# Mutating a helical minibinder against a HypC-family chaperone

A cysteine sits directly after the opening methionine of this target, a HypC/HybG/HupF family hydrogenase formation chaperone from Actinomycetota. It lies at one edge of the site for a 90-residue helical minibinder.

Target: MCLGIPARVVAVADGDARVADVETGSTRRRVSLDMLPAGGKRVEAGDWVVVHMGFAMDAIGADEAMDILRSMAELGMAEGVGIPETAAE

Starting binder: GDDVERVLEEAFEIFRKFMRAIRLIIKKKRKKNDDDIDEAIDVLIEALELLRDLLKSLKDGVDDRDKKKVDILIELIDDLKDFLRKLKDD

Computed backbone of the complex, before any changes:
């Protein structure tokens, strides 16, 4: 998926590799933080990132992440990433 | 040298901005089929090509860790160009 998949940071691992556990819906994975800006704000649990090829490529806001996930679900592009249906009434 | 590493950081930031712009273009293309949007896609493909060339030119001047990052970014750029070509055709 060349557009990237939004994922919420669950935990940031210790170590020189700068690795985080992230989650999209029920799908959990480990990604590298090495592509994020060197001088920028450090990501923390609860933050959102866009993931490409095992890398967090950009940090985004929660609203933008939800918009992207909703668009992916509409297009049927979310297969295998486990996008949850939240209680929208 | 040190200037090469700074230019590389700027190229990564430019790539992030392209990714954000591409997401907006995809959203607009799906809402309407417009020749102006197709022209914007062509400009993005050309800009991605220039960024790809810049990254290739910087690769020899950076350390092995950054060389790996450059290779990954070039792969993503190639995939994005192919995606954008398909999006314009459909």
């Amino acid at each position: 998926m060349c557009l990237g998949i939004p994922a919420r940071v669950v935990a940031v691992a210790d170590g020189d590799a700068r690795v985080a556990d992230v989650e999209t819906g029920s799908t959990r994975r480990r990604v590298s933080l090495d592509m994020l800006p060197a001088g920028g704000k450090r990501v923390e649990a609860g933050d959102w990132v866009v993931v490409h090829m095992g890398f967090a490529m950009d940090a985004i806001g929660a609203d933008e992440a939800m918009d992207i996930l909703r668009s992916m679900a509409e297009l049927g592009m979310a297969e295998g990433v486990g996008i949850p249906e939240t209680a929208a009434e | 040298g040190d200037d090469v590493e700074r230019v590389l950081e700027e190229a990564f930031e430019i790539f992030r901005k392209f990714m954000r712009a591409i997401r907006l273009i995809i959203k607009k293309k799906r809402k309407k089929n417009d020749d102006d949007i197709d022209e914007a896609i062509d400009v993005l493909i050309e800009a991605l090509e220039l960024l790809r060339d810049l990254l290739k030119s910087l690769k020899d001047g950076v350390d092995d860790r950054d060389k790996k990052k450059v290779d990954i970014l070039i792969e993503l750029i190639d995939d994005l160009k192919d995606f954008l070509r398909k999006l314009k055709d459909d």

All structures here were predicted, and every outcome was computed from them rather than measured.

The binder's first helix lay against the target's Leu3, Met57 and Leu75, with Arg16, Arg20 and Arg23 supplying polar contacts. Its third helix covered the target's Cys2, Met35, His52, Met53 and Phe55. Each mutant was compared with its parent, the best design up to that point. Mutations always refer to the binder.

## Gly1 to Ser, Arg23 to Phe, Lys32 to His, Arg85 to Lys

Predicted affinity was essentially unchanged, and the parent stayed. Only position 23 had steady target contacts. Phe23 gave up arginine's salt bridge to the target's Glu64, kept touching Ile68, and added Leu3 and Gly4. The binder's Arg20 picked up Glu64, perhaps compensating.

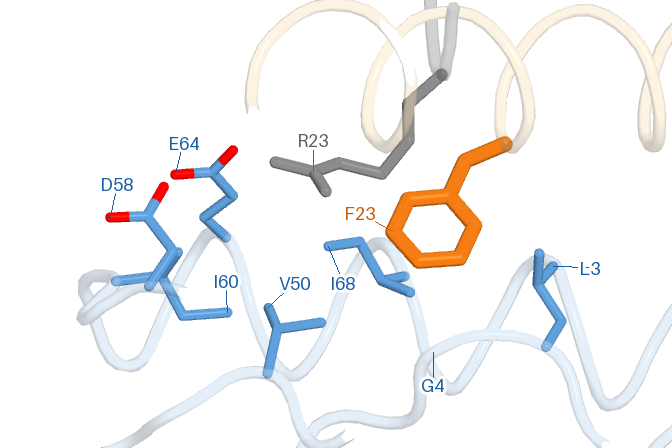
Arg23 to Phe near Leu3, Glu64 and Ile68, with the old side chain gray, the new one orange and target residues blue. Only one of the repeated predictions is pictured each time, with dashes for its possible hydrogen bonds; the discussion ignores those that don't recur across predictions.

## Arg30 to His, Lys86 to Ser

This pair also left predicted affinity level and was not kept. His30 rested on the target's Leu75, as arginine had, and added a hydrogen bond to Glu74. Position 86 stayed clear of the target.

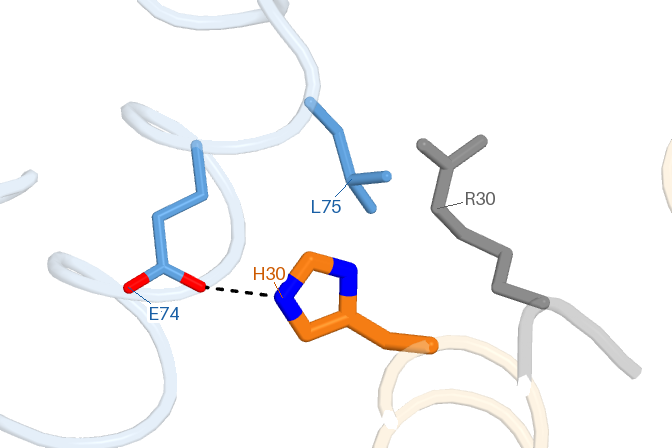
Arg30 to His beside the target's Glu74 and Leu75.

## Glu13 to Trp, Arg23 to Met, Arg30 to Phe, Lys69 to Ile

Predicted affinity was far lower, and no reliable complex emerged. Methionine cannot make Arg23's salt bridge, nor can isoleucine's side chain replace Lys69's hydrogen bond to the backbone of the target's Asp34. The individual costs are unknown.

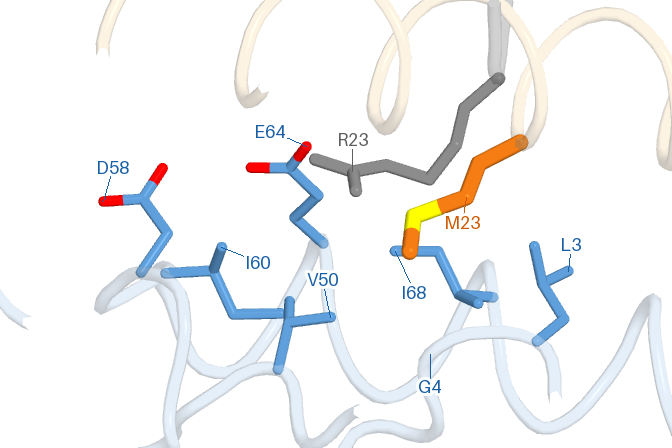
Arg23 to Met near the target's Glu64 and Ile68.

## Glu9 to Val, Arg20 to Asn, Lys69 to Arg, Ile72 to Leu

The mutant had lower predicted affinity and an uncertain placement. In the parent, Arg20 paired with the target's Asp58, and Ile72 nestled against Met35 and Phe55. Losing that charge or reshaping that hydrophobic contact could have hurt.

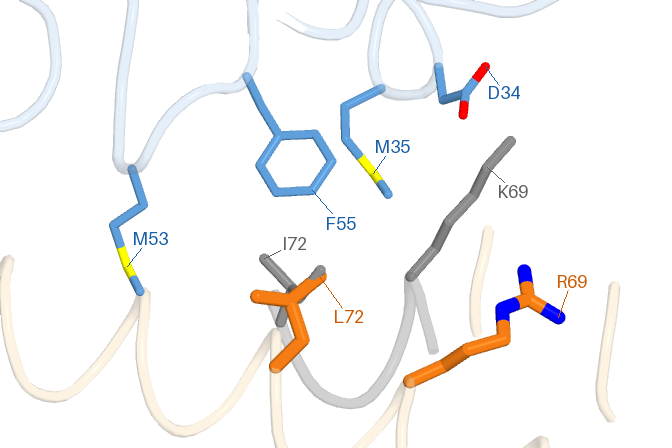
Ile72 to Leu and Lys69 to Arg by the target's Asp34, Met35 and Phe55.

## Phe15 to Arg, Arg23 to Phe, Glu75 to Phe, Phe83 to Met

Here predicted affinity fell sharply, without a trustworthy model of the complex. Phe23 had been tolerated earlier, so suspicion falls on the others. Arg15 brought charge where a ring had met the target's Met57, while positions 75 and 83 had touched Met53 and the Cys2–Leu3 loop, respectively.

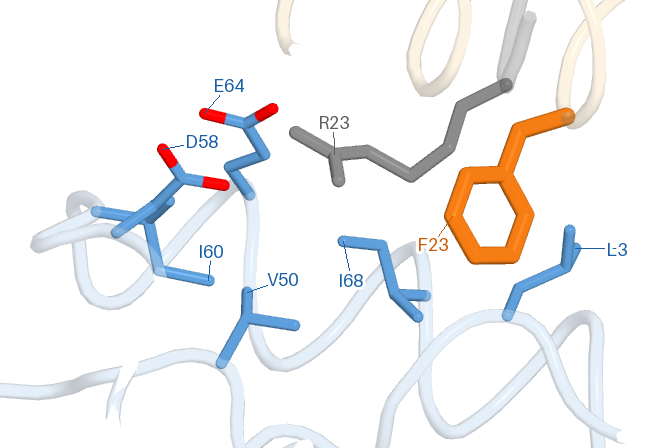
Arg23 to Phe amid the target's Leu3, Glu64 and Ile68.

## Lys69 to Arg, Asp79 to Glu

These conservative swaps made little difference to predicted affinity and were set aside. Arg69, another long hydrogen-bond donor, preserved lysine's bond to the target's Asp34 backbone and its contact with Met35. Glu79 only grazed the target.

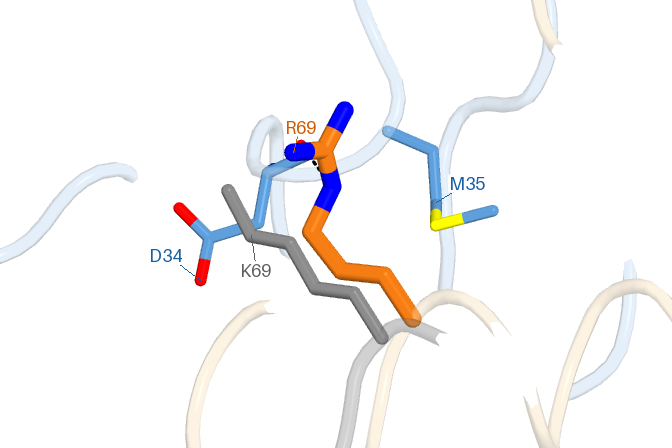
Lys69 to Arg beside the target's Asp34 and Met35.

## Glu9 to Gln, Ile22 to Thr, Arg23 to Gln, Phe83 to Ile

Predicted affinity was lower, and the binder could not be placed reliably. Removing the Phe83 ring may have weakened packing on the target's Cys2 and Leu3, though Arg23's charge disappeared at the same time.

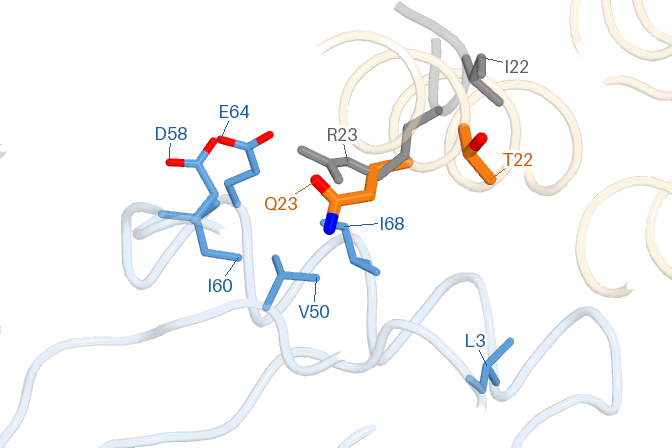
Arg23 to Gln and Ile22 to Thr near the target's Leu3, Glu64 and Ile68.

## Arg23 to His, Arg30 to His, Lys69 to Arg, Phe83 to Tyr

Predicted affinity held about steady, leaving the parent in place. His23 retained the target's Ile68 but lost Glu64, which the binder's Arg20 again took over. Tyr83 stayed on the target's Cys2 and traded Leu3 for Met77, suggesting that either aromatic ring can fit there.

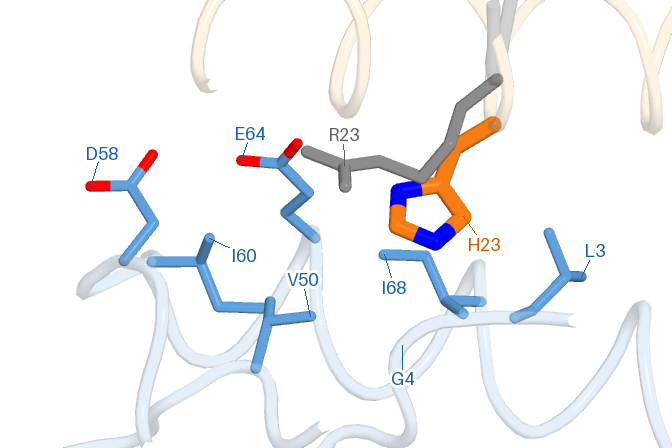
Arg23 to His near the target's Glu64 and Ile68.

## Arg20 to Asp, Lys69 to Pro, Leu80 to Ile, Phe83 to Tyr

A much lower predicted affinity came with no dependable complex. Asp20 put a negative charge where arginine had paired with the target's Asp58, and Pro69 introduced a helix breaker in place of a hydrogen-bond donor. Either could plausibly explain the drop.

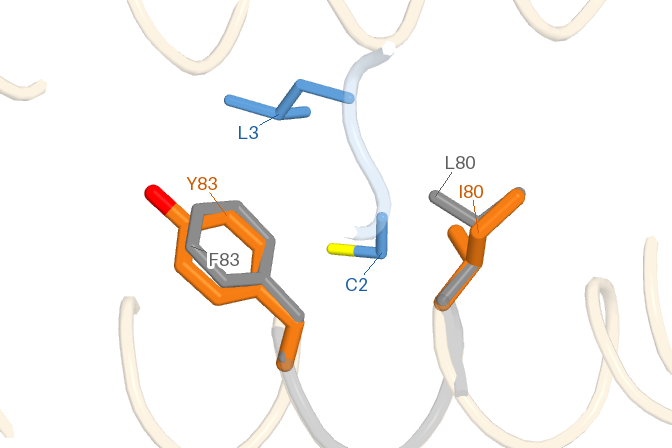
Phe83 to Tyr and Leu80 to Ile, overlaid on the parent's pose beside the target's Cys2 and Leu3.

## Ile26 to Val, Arg30 to His, Lys69 to Arg, Leu80 to Ile

Predicted affinity was far higher, and this mutant became the parent. The contacts changed too little to explain it: Val26 still met the target's Leu3, His30 met Leu75, Arg69 bonded to Asp34, and Ile80 touched Cys2. The binder's Arg20 gained Glu64, but that had also happened without benefit.

His30 and Arg69 had already appeared together in a neutral mutant. That hints at a better fit from Val26, Ile80 or the whole combination, though none was isolated.

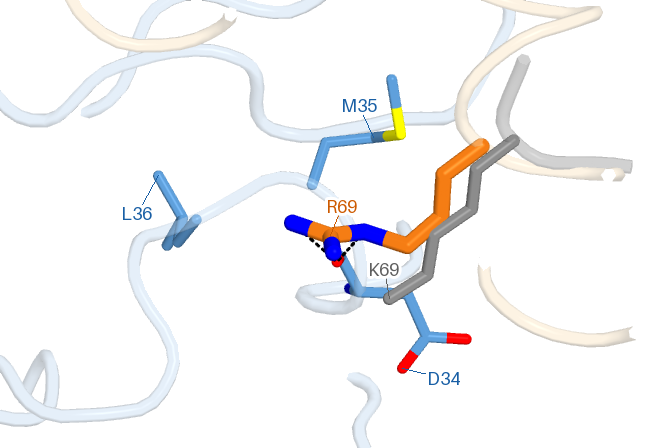
Lys69 to Arg beside the target's Asp34, Met35 and Leu36.

## Phe15 to Tyr, Leu76 to Val

This mutant's predicted affinity was higher, so both mutations were carried forward. Tyr15 kept a ring on the target's Met57, while the shorter Val76 retained His52 and Met57 but let go of Met53.

The binder's Ile80 switched from the target's Cys2 to His52, Asp79 gained a hydrogen bond to His52, and Ile22 settled against Leu3. A smaller residue at 76 may have let the helix sit more snugly, but Tyr15 could share the credit.

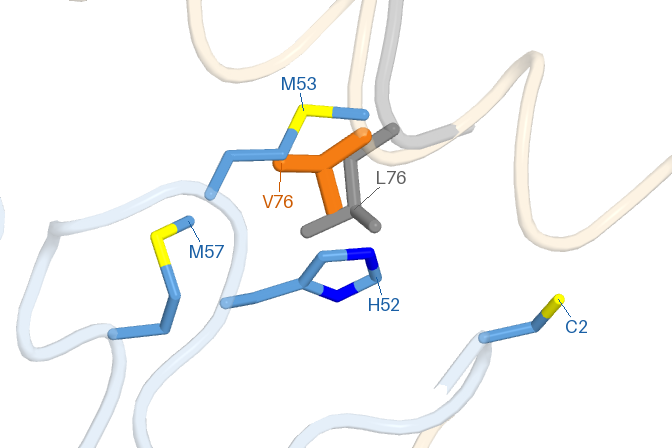
Leu76 to Val among the target's His52, Met53 and Met57.

## Glu13 to Asp, Lys27 to Arg

Predicted affinity barely moved, and neither change was retained. Both positions were peripheral: Asp13 lost a glancing contact with the target's Pro37, and Arg27 leaned on Ser71.

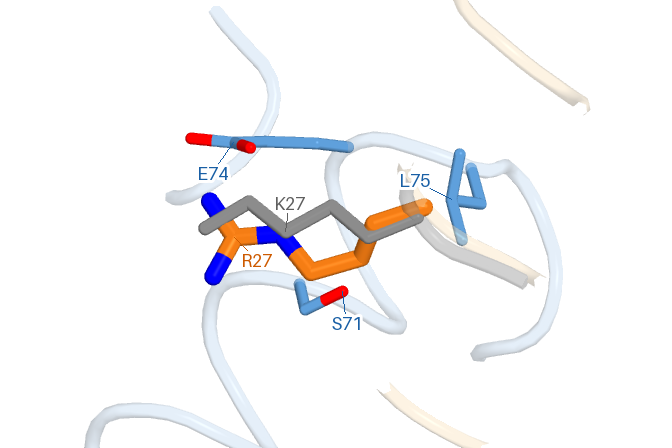
Lys27 to Arg near the target's Ser71, Glu74 and Leu75.

## Arg20 to Ala, Ile80 to Arg

The pair lowered predicted affinity greatly and left the binding position unresolved. Alanine could not replace Arg20's salt bridges to the target's Asp58 and Glu64. Arg80 also introduced a long, charged side chain where isoleucine had fitted against His52, so either may be responsible.

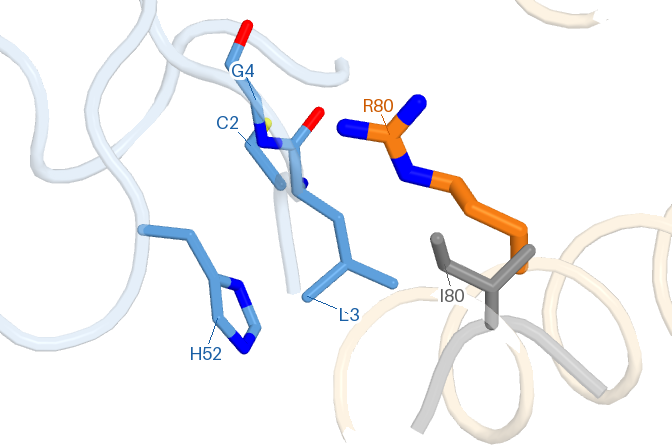
Ile80 to Arg near the target's Cys2, Leu3 and His52.

## Arg23 to Ala, Arg65 to Lys, Asp79 to Ile, Ile80 to Ala

Predicted affinity was far lower. In this parent, Arg23 hydrogen-bonded to the backbone of the target's Leu3 and Gly4, which Ala23 could not do. Lys65 lost arginine's salt bridge to the target's Asp34, Ile79 lost the hydrogen bond to His52, and Ala80 made only a faint contact.

Even the binder's unmutated Arg16 released its backbone bonds to the target's Met35 and Met57, suggesting a widespread loosening.

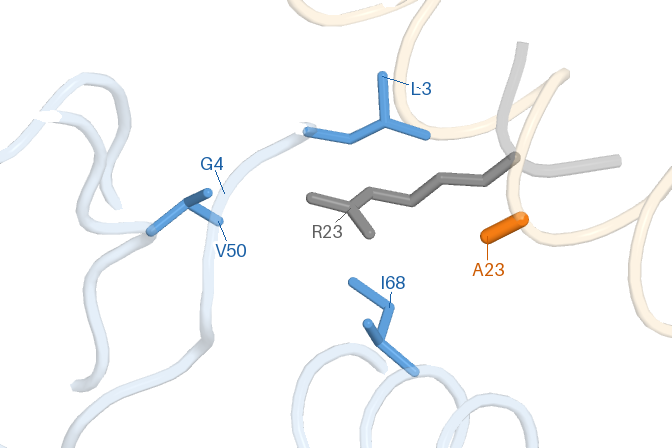
Arg23 to Ala near the target's Leu3, Gly4 and Ile68.

## Ile22 to Ala, Lys31 to His

Predicted affinity stayed comparable, and the parent stood. Ala22 still reached the target's Leu3, although the binder's Met19 lost its contact there and Arg23 lost its bond to that backbone. His31 merely brushed the target's Glu74.

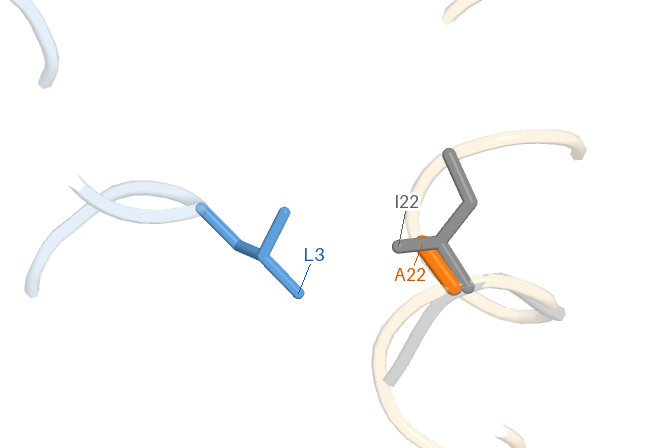
Ile22 to Ala beside the target's Leu3.

## Glu9 to Ala, Arg23 to Pro, Val26 to Ile, Val76 to Lys

Predicted affinity dropped steeply, and no convincing complex formed. Pro23 probably disturbed the first helix while removing arginine's hydrogen bonds. Lys76 put charge where valine had packed on the target's His52 and Met57, another likely burden.

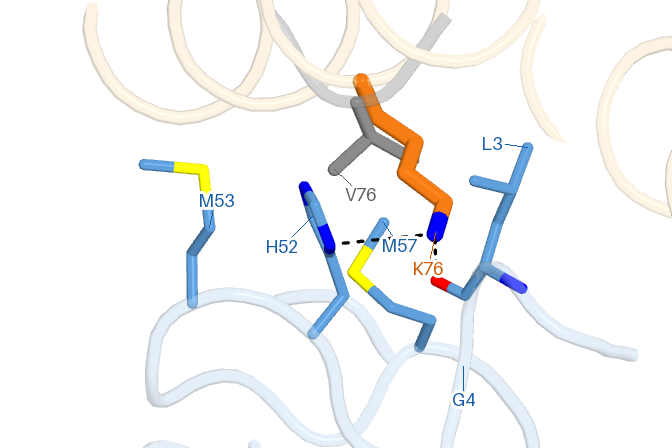
Val76 to Lys near the target's His52, Met53 and Met57.

## The resulting design

The best design combined Phe15 to Tyr, Ile26 to Val, Arg30 to His, Lys69 to Arg, Leu76 to Val and Leu80 to Ile. Its interface was confidently modelled, and its predicted affinity was far higher than at the start.

Final binder: GDDVERVLEEAFEIYRKFMRAIRLIVKKKHKKNDDDIDEAIDVLIEALELLRDLLKSLKDGVDDRDKKRVDILIEVIDDIKDFLRKLKDD

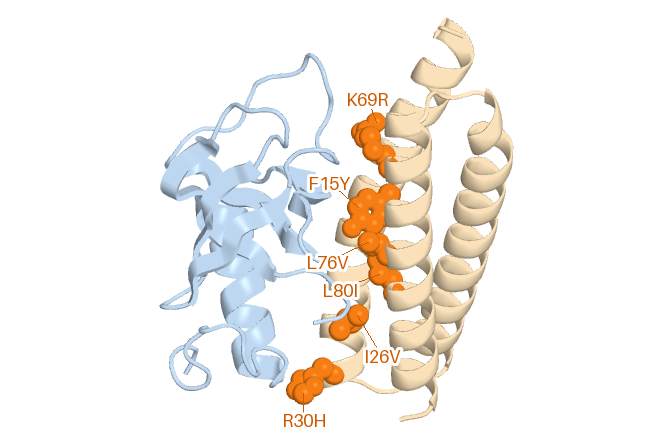
The final complex, with the target pale blue, the binder pale orange and the mutated side chains as orange spheres.

## What this target wants

The predictions favor compact hydrophobic side chains along the binder's third helix: Ile72 on the target's Met35 and Phe55, Val76 on His52 and Met57, and Ile80 on His52. Aromatic rings suit binder positions 15, against the target's Met57, and 83, against its Cys2 loop.

Polar anchors surround this core. The binder's Arg16 grips the target's backbone and Asp58, while Arg20 bridges Asp58 and Glu64. Lysine or arginine at binder position 69 reaches the target's Asp34 backbone, and the binder's Asp79 bonds to His52. Position 23 accommodated arginine, phenylalanine or histidine against the target's Ile68.

The predictions argue against replacing Arg20, putting proline in either contact helix, or adding positive charge at positions 15, 76 and 80. Each of those changes came with other mutations, so these cautions remain inferences.